# Mutating an antibody against a MafI family immunity protein

The target is a MafI family immunity protein from Actinomycetes, or possibly one domain of it.

Target sequence: MEPDYFMWVAAELRELASRLRGRLSDSAERLVEEYVSVNELGLALESLVDALAEAEQPVSADERATMLALANPMGLQDEVTRALAFCPLP

Starting antibody Fv, with heavy (HC) and light (LC) chains each numbered sequentially: VH: QVQLVESGGGVVQPGRSLRLSCAASGFTFSSSFMHWVRQTTGKGLEWVAIISSDGDDTYYADSVKGRLTISRDNSKNTLYLQMNSLRVEDTALYYCARTPLLLTPSRDEKAIWGQGTMVTVSS VL: DIQMTQSPSTLSASVGDRVTITCRASQSVYELLAWYQQKPGKAPNLLIYKASTLESGVPSRFSGSGSGTEFTLTISSLQPDDFATYYCQQFFSSFTFGQGTRVEIK

However plausible they look, all the structures and binding effects here are computed, not measured.

## Round 1: HC Thr99

Aspartate in place of HC Thr99, in CDR-H3, gives a better predicted binder and becomes the incumbent. Neither residue touches the target steadily, so the effect is probably indirect, perhaps through the shape of the loop. HC Leu103 now packs against target Ala69, LC Phe91 meets target Tyr5, and LC Lys50 hydrogen-bonds to the backbone of target Pro73. LC Ser94 gives up its hydrogen bond to target Glu2.

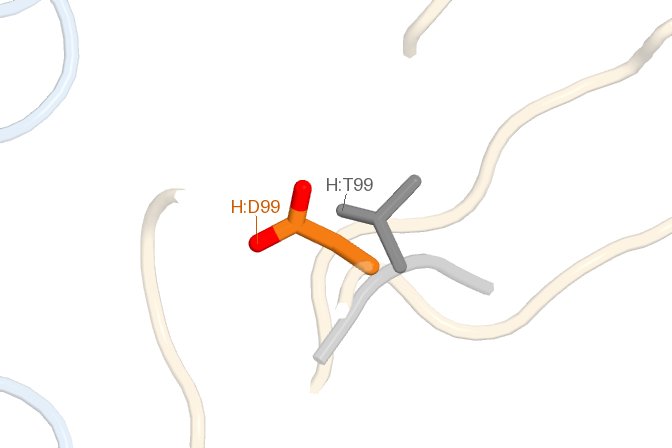
Aspartate replaces HC Thr99, with the old side chain gray and the new one orange; target residues, blue in the close-ups, are too distant to appear here. Each close-up shows one of several predicted models, with close polar atoms joined by dashes; the discussion ignores those that don't recur across predictions.

## Round 2: HC Ser106 and LC Phe92

With threonine in place of HC Ser106 and asparagine in place of LC Phe92, the antibody is expected to be a weaker binder. HC position 106 only grazes the target either way. In CDR-L3, Asn92 keeps the backbone hydrogen bond to target Tyr5 but loses the ring's packing against target Asp4 and Phe6. Hydrogen bonds from HC Tyr59 to target Glu2 and from LC Ser93 to target Pro3 also disappear. The missing ring is the likelier cause, though the pairing leaves that unproven.

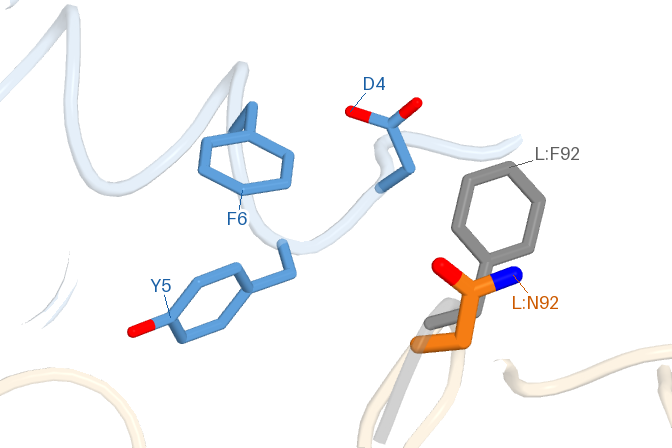
Asparagine replaces LC Phe92 beside target Asp4, Tyr5 and Phe6.

## Round 3: HC Leu102 and LC Leu32

Aspartate in place of HC Leu102, together with isoleucine in place of LC Leu32, makes a poorer predicted binder. In the incumbent, both leucines rest on target Tyr5, and the HC leucine also reaches target Trp8. The variant has no reliable placement on the target, so its contacts cannot be read. Burying a charge against aromatic rings should be costly, but the isoleucine may share the blame.

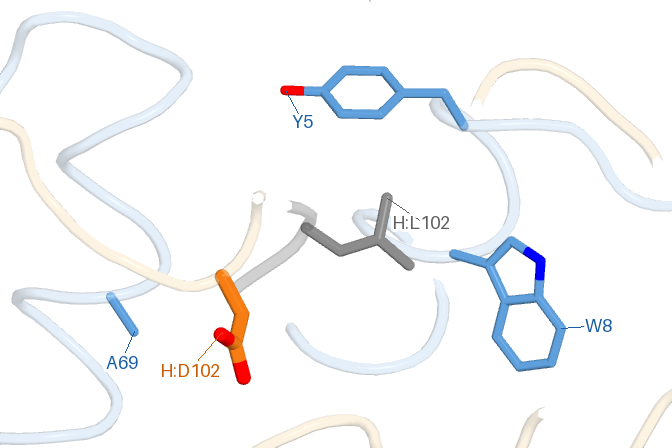
Aspartate replaces HC Leu102, overlaid on the earlier pose near target Tyr5, Trp8 and Ala69.

## Round 4: HC Leu102

Glycine in place of HC Leu102 is a much poorer predicted binder, and how it would dock is uncertain. Glycine removes the side chain that lay against target Tyr5 and Trp8 and makes CDR-H3 more flexible. Because this mutation comes alone, it is firmer evidence that the position needs hydrophobic bulk.

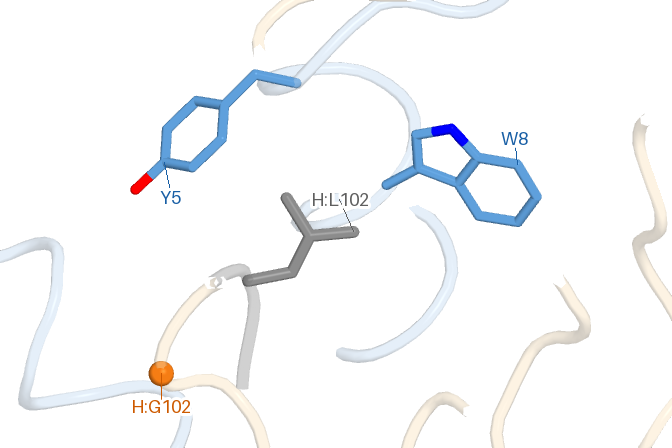
Glycine replaces HC Leu102, overlaid on the earlier pose near target Tyr5 and Trp8.

## Round 5: LC Phe95

Put valine in place of LC Phe95, and a far weaker binder is expected. The phenylalanine only brushes target Trp8, and the variant settles into no convincing pose. So faint a contact hardly explains the loss. This part of CDR-L3 commonly lies where the two antibody chains meet, so the ring may support the binding surface from beneath.

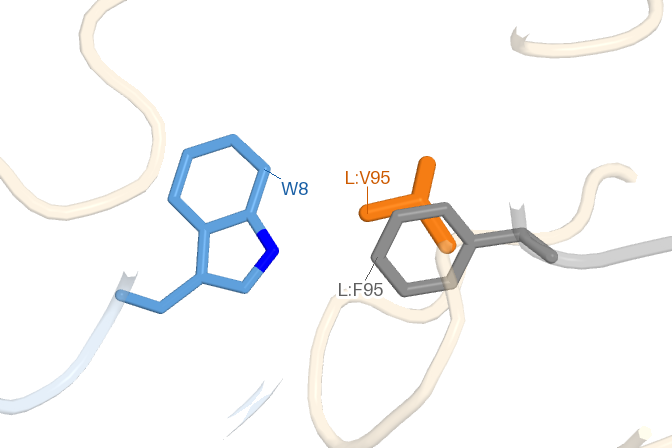
Valine replaces LC Phe95 near target Trp8.

## Round 6: LC Leu32

Glutamate in place of LC Leu32, in CDR-L1, yields a poorer predicted binder. The leucine packs against target Tyr5, whereas the glutamate variant cannot be positioned with confidence. A carboxylate is probably a poor substitute for a hydrophobic surface beside this ring, especially with the acidic target Asp4 next in the chain.

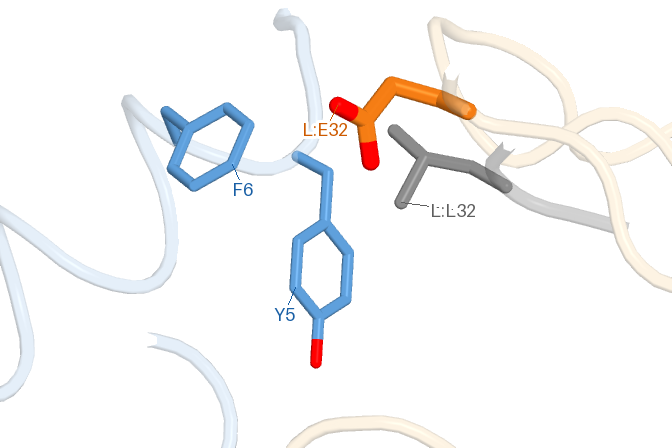
Glutamate replaces LC Leu32 near target Tyr5 and Phe6.

## Round 7: HC Asp54 and HC Leu103

Glycine in place of HC Asp54 and phenylalanine in place of HC Leu103 leave predicted binding about the same, so the incumbent stays. Asp54, in CDR-H2, sits close to the like-charged target Glu15, and glycine removes that encounter. Phe103 keeps the leucine's contact with target Leu70 but trades target Glu12 and Ala69 for Trp8 and Val9. LC Ser94 regains its bond to target Glu2. The mutations may each be neutral, or they may cancel.

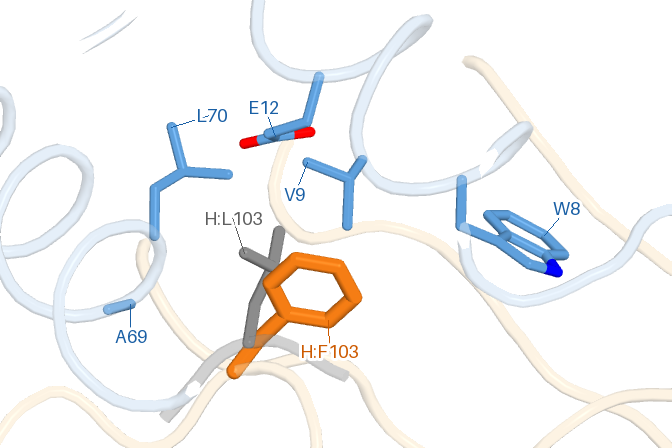
Phenylalanine replaces HC Leu103 among target Trp8, Val9, Glu12, Ala69 and Leu70.

## Round 8: LC Tyr49

Phenylalanine in place of the framework residue LC Tyr49 makes no real difference to predicted binding and is not kept. The tyrosine skims target Tyr5 and Pro73, while phenylalanine packs more closely on Pro73. Either ring seems adequate at this edge of the interface, and the hydroxyl appears dispensable.

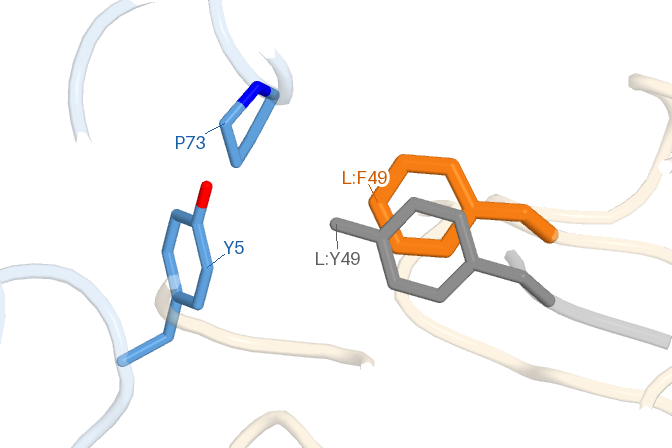
Phenylalanine replaces LC Tyr49 near target Tyr5 and Pro73.

## Round 9: LC Lys50 and LC Ser94

A variant with glutamate in place of LC Lys50 and aspartate in place of LC Ser94 is expected to bind about as well as the incumbent, which remains. Glu50, in CDR-L2, loses the lysine's hydrogen bond to the backbone of target Pro73, and Asp94 brings a negative charge near target Glu2. LC Tyr30 gains packing on target Phe6, while LC Phe91 leaves target Tyr5 and LC Ser93 loses its bond to target Pro3. These contacts look unfavorable on balance and do not explain the tie, though water may screen charges at the rim.

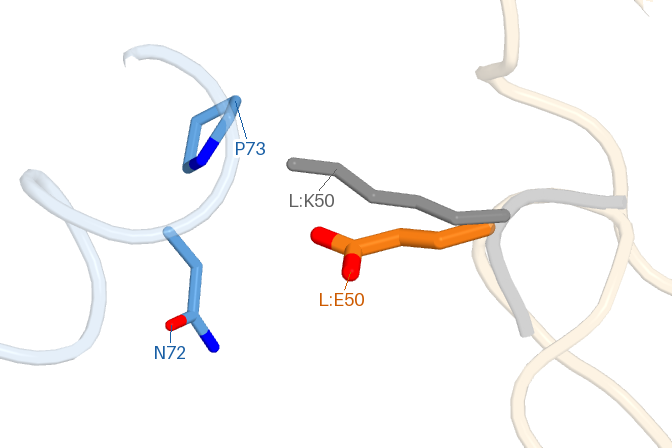
Glutamate replaces LC Lys50 near target Asn72 and Pro73, with the earlier binder overlaid on the new pose.

## Round 10: HC Leu102

Isoleucine in place of HC Leu102 is a better predicted binder and takes over as the incumbent. Like leucine, it packs on target Tyr5 and Trp8. Elsewhere, HC Thr104 reaches target Pro73, LC Tyr30 reaches target Phe6 and LC Ser93 packs on target Glu2. The hydrogen bonds from HC Tyr59 to target Glu2 and LC Ser93 to target Pro3 go, as does LC Phe91's contact with target Tyr5. Unlike aspartate or glycine, isoleucine preserves the hydrophobic bulk, and its branching near the backbone may steady the loop.

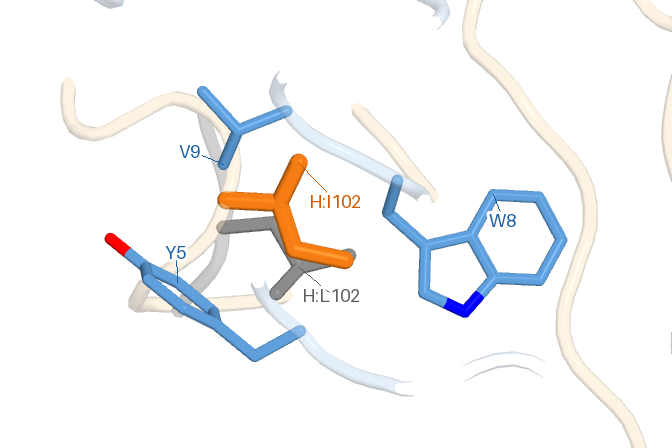
Isoleucine replaces HC Leu102 beside target Tyr5, Trp8 and Val9.

## Round 11: HC Tyr59 and LC Phe92

With tryptophan in place of both HC Tyr59 and LC Phe92, the design is a much poorer predicted binder. Each new ring keeps its predecessor's partners: target Glu2, Pro3 and Trp8 for the HC residue, and target Asp4, Tyr5 and Phe6 for the LC residue. HC Thr104 and LC Tyr30 lose the packing they had just gained. The extra bulk may shift the target, but the contacts explain little of so large a drop, and neither mutation can be singled out.

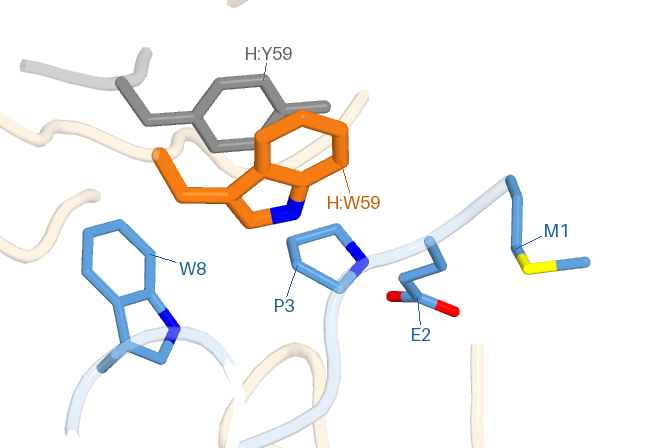
Tryptophan replaces HC Tyr59 beside target Met1, Glu2, Pro3 and Trp8.

## Round 12: HC Asp57 and LC Phe95

Arginine in place of HC Asp57, combined with asparagine in place of LC Phe95, is expected to be a far weaker binder. Asp57 packs on target Trp8 and Phe95 lies at that ring's fringe, but the variant has no dependable pose to compare. Arginine might seem suited to an acidic target, and it cannot be judged separately here. Losing Phe95 could suffice, given how valine fared there.

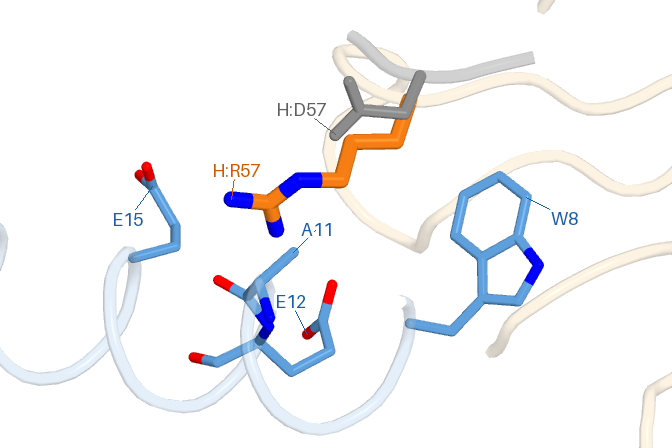
Arginine replaces HC Asp57, overlaid on the earlier pose near target Trp8, Ala11, Glu12 and Glu15.

## Round 13: HC Phe33 and HC Leu103

Leucine in place of HC Phe33 and tyrosine in place of HC Leu103 produce a better predicted binder, and both pass into the incumbent. Leu33, in CDR-H1, still packs on target Trp8 and Glu12. Tyr103 exchanges the leucine's packing on target Ala69 and Leu70 for a backbone hydrogen bond with Ala69.

Around them, HC Thr104 loses its bonds to target Ala69 and Asn72, and HC Ile102 leaves target Trp8. HC Thr28 packs on and hydrogen-bonds to target Asp62, while HC Ser31 meets target Thr66. The heavy chain seems to resettle along this helix, a change that neither mutation can claim alone.

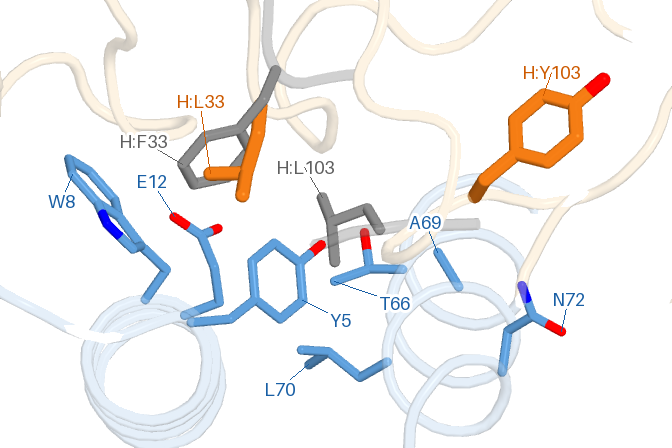
Tyrosine replaces HC Leu103 and leucine replaces HC Phe33, with target Trp8, Glu12, Ala69 and Leu70 among the residues shown.

## Round 14: HC Leu101

Valine in place of HC Leu101 makes a much poorer predicted binder. It still packs on target Tyr5, but the backbone hydrogen bond to target Asn72 is gone. HC Asp99, which by now packs on and hydrogen-bonds to target Tyr5, loses both interactions, and HC Tyr59 parts from target Trp8. New contacts from LC Ser93 to target Asp4 and LC Ser94 to target Glu2 do not compensate. In this setting, the shorter side chain appears to unsettle CDR-H3.

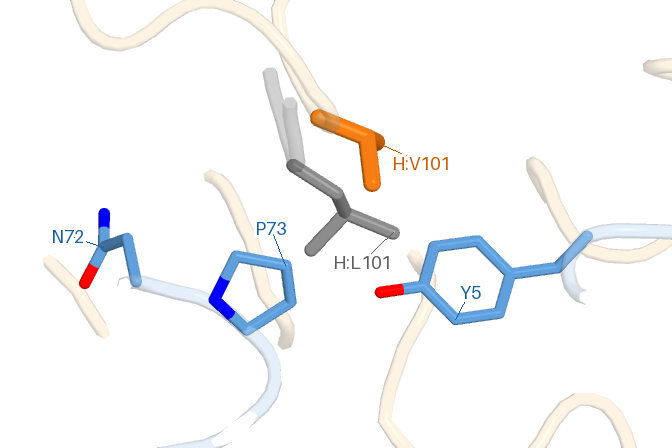
Valine replaces HC Leu101 near target Tyr5, Asn72 and Pro73.

## Round 15: LC Phe92

Tyrosine in place of LC Phe92 is neither a better nor a poorer predicted binder, and the incumbent keeps phenylalanine. The new ring retains the packing on target Asp4 and the backbone bond with target Tyr5, but no longer packs on target Phe6. With the present neighbors, that loss seems to cost little.

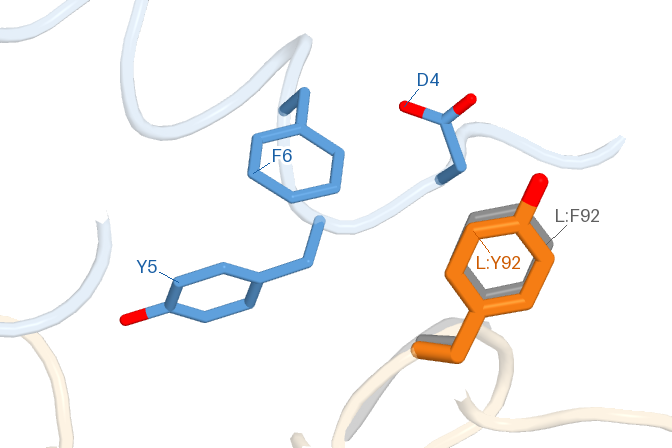
Tyrosine replaces LC Phe92 beside target Asp4, Tyr5 and Phe6.

## Round 16: HC Leu101 and LC Phe92

Valine in place of HC Leu101, paired with tryptophan in place of LC Phe92, is expected to be a stronger binder and becomes the incumbent. This time Val101 keeps the backbone bond to target Asn72 and packs on target Pro73 as well as Tyr5. Trp92 maintains the phenylalanine's contacts. HC Ile102 gains target Glu12 and LC Lys50 packs on target Asn72, while HC Thr104, LC Leu32 and LC Tyr49 lose contacts with target Ala65, Phe6 and Asn72, respectively.

Only Trp92 separates this design from round 14, so it is what rescues the valine variant. Perhaps the larger ring and the smaller side chain complement each other around target Tyr5. Whether tryptophan would help by itself is untested.

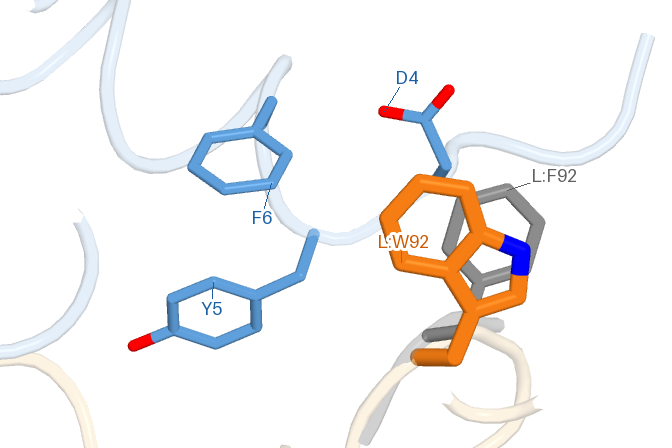
Tryptophan replaces LC Phe92 beside target Asp4, Tyr5 and Phe6.

## Round 17: HC Tyr59

Histidine in place of HC Tyr59 leaves predicted binding essentially unchanged and is not adopted. It still packs on target Pro3 and Trp8, and it hydrogen-bonds to target Glu2 where tyrosine packed. LC Ser93 loses its own bond to that glutamate, and HC Asp62 ends up near the same negative charge. LC Tyr49 regains target Asn72. The gains and losses plausibly balance.

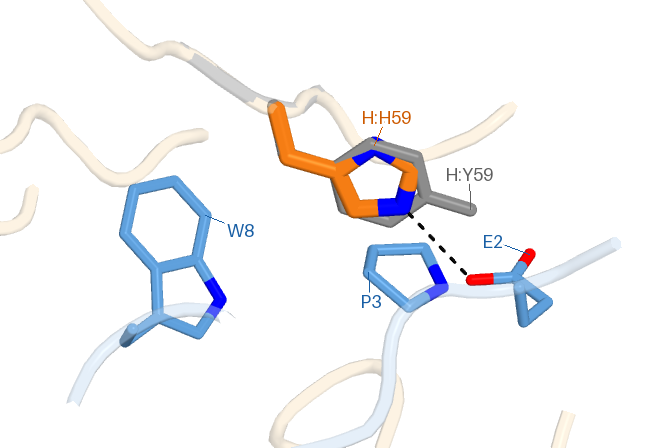
Histidine replaces HC Tyr59 beside target Glu2, Pro3 and Trp8.

## Round 18: LC Trp92

With tyrosine in place of LC Trp92, a far weaker binder is expected. The local contacts offer no explanation, since tyrosine also packs on target Asp4 and Phe6 and keeps the backbone bond with target Tyr5. The losses are in the heavy chain: HC Val101 leaves target Pro73, HC Ile102 leaves target Glu12, and HC Ser30 loses its backbone bond to target Arg19. Together with round 14, this suggests that HC Val101 depends on the larger ring to keep the complex well seated.

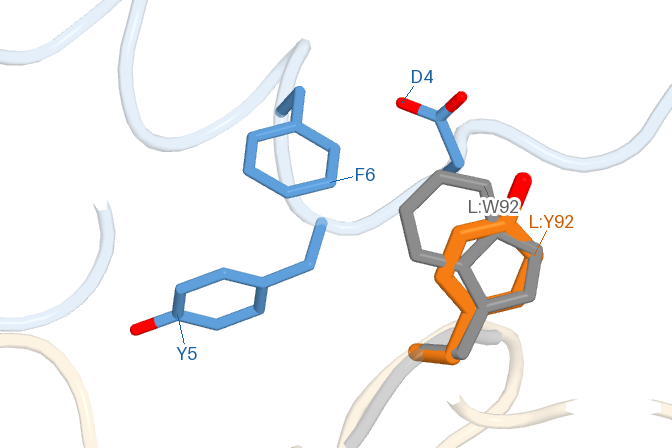
Tyrosine replaces LC Trp92 beside target Asp4, Tyr5 and Phe6.

## What this target wants

The best design is the one from round 16, a far better predicted binder than the starting antibody, with a confidently modelled interface. It carries HC Leu33, Asp99, Val101, Ile102 and Tyr103, along with LC Trp92.

Final sequence: VH: QVQLVESGGGVVQPGRSLRLSCAASGFTFSSSLMHWVRQTTGKGLEWVAIISSDGDDTYYADSVKGRLTISRDNSKNTLYLQMNSLRVEDTALYYCARDPVIYTPSRDEKAIWGQGTMVTVSS VL: DIQMTQSPSTLSASVGDRVTITCRASQSVYELLAWYQQKPGKAPNLLIYKASTLESGVPSRFSGSGSGTEFTLTISSLQPDDFATYYCQQFWSSFTFGQGTRVEIK

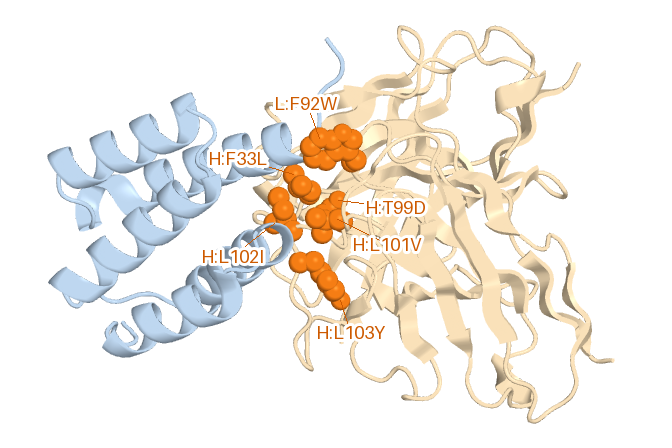
The final complex, with the target pale blue, the binder pale orange and the side chains that differ from the start as orange spheres.

The predictions favor a binder that surrounds target Tyr5 and Trp8 with mostly hydrophobic side chains. Tyr5 is held by HC Val101 and Ile102 and LC Leu32 and Phe95, with a hydrogen bond from HC Asp99. Trp8 rests against HC Leu33, Ile50, Ser52, Asp57 and Tyr59. Polar contacts complete the site: HC Ser53 with target Glu12, CDR-H1 with target Arg19, Asp62 and Thr66, and LC Ser93 and Ser94 with target Glu2.

HC position 102 favors branched hydrophobic bulk, with isoleucine the best tried; in the final model it reaches target Tyr5, Val9, Glu12, Ala69 and Leu70. LC position 92 favors an aromatic ring over target Asp4 and Phe6, specifically tryptophan when HC position 101 is valine. Phenylalanine is preferred at LC position 95, while LC position 49 accepts tyrosine or phenylalanine and HC position 59 tyrosine or histidine.

The predictions argue against glycine at HC position 102, a smaller residue at LC position 95, glutamate at LC position 32, and HC Val101 without LC Trp92. Aspartate at HC position 102, asparagine at LC position 92 and tryptophan at HC position 59 are also suspect, though each appears only alongside another mutation. Variants that change charges at the rim make little computed difference, so the fit around the two aromatic target residues looks like the first thing to protect.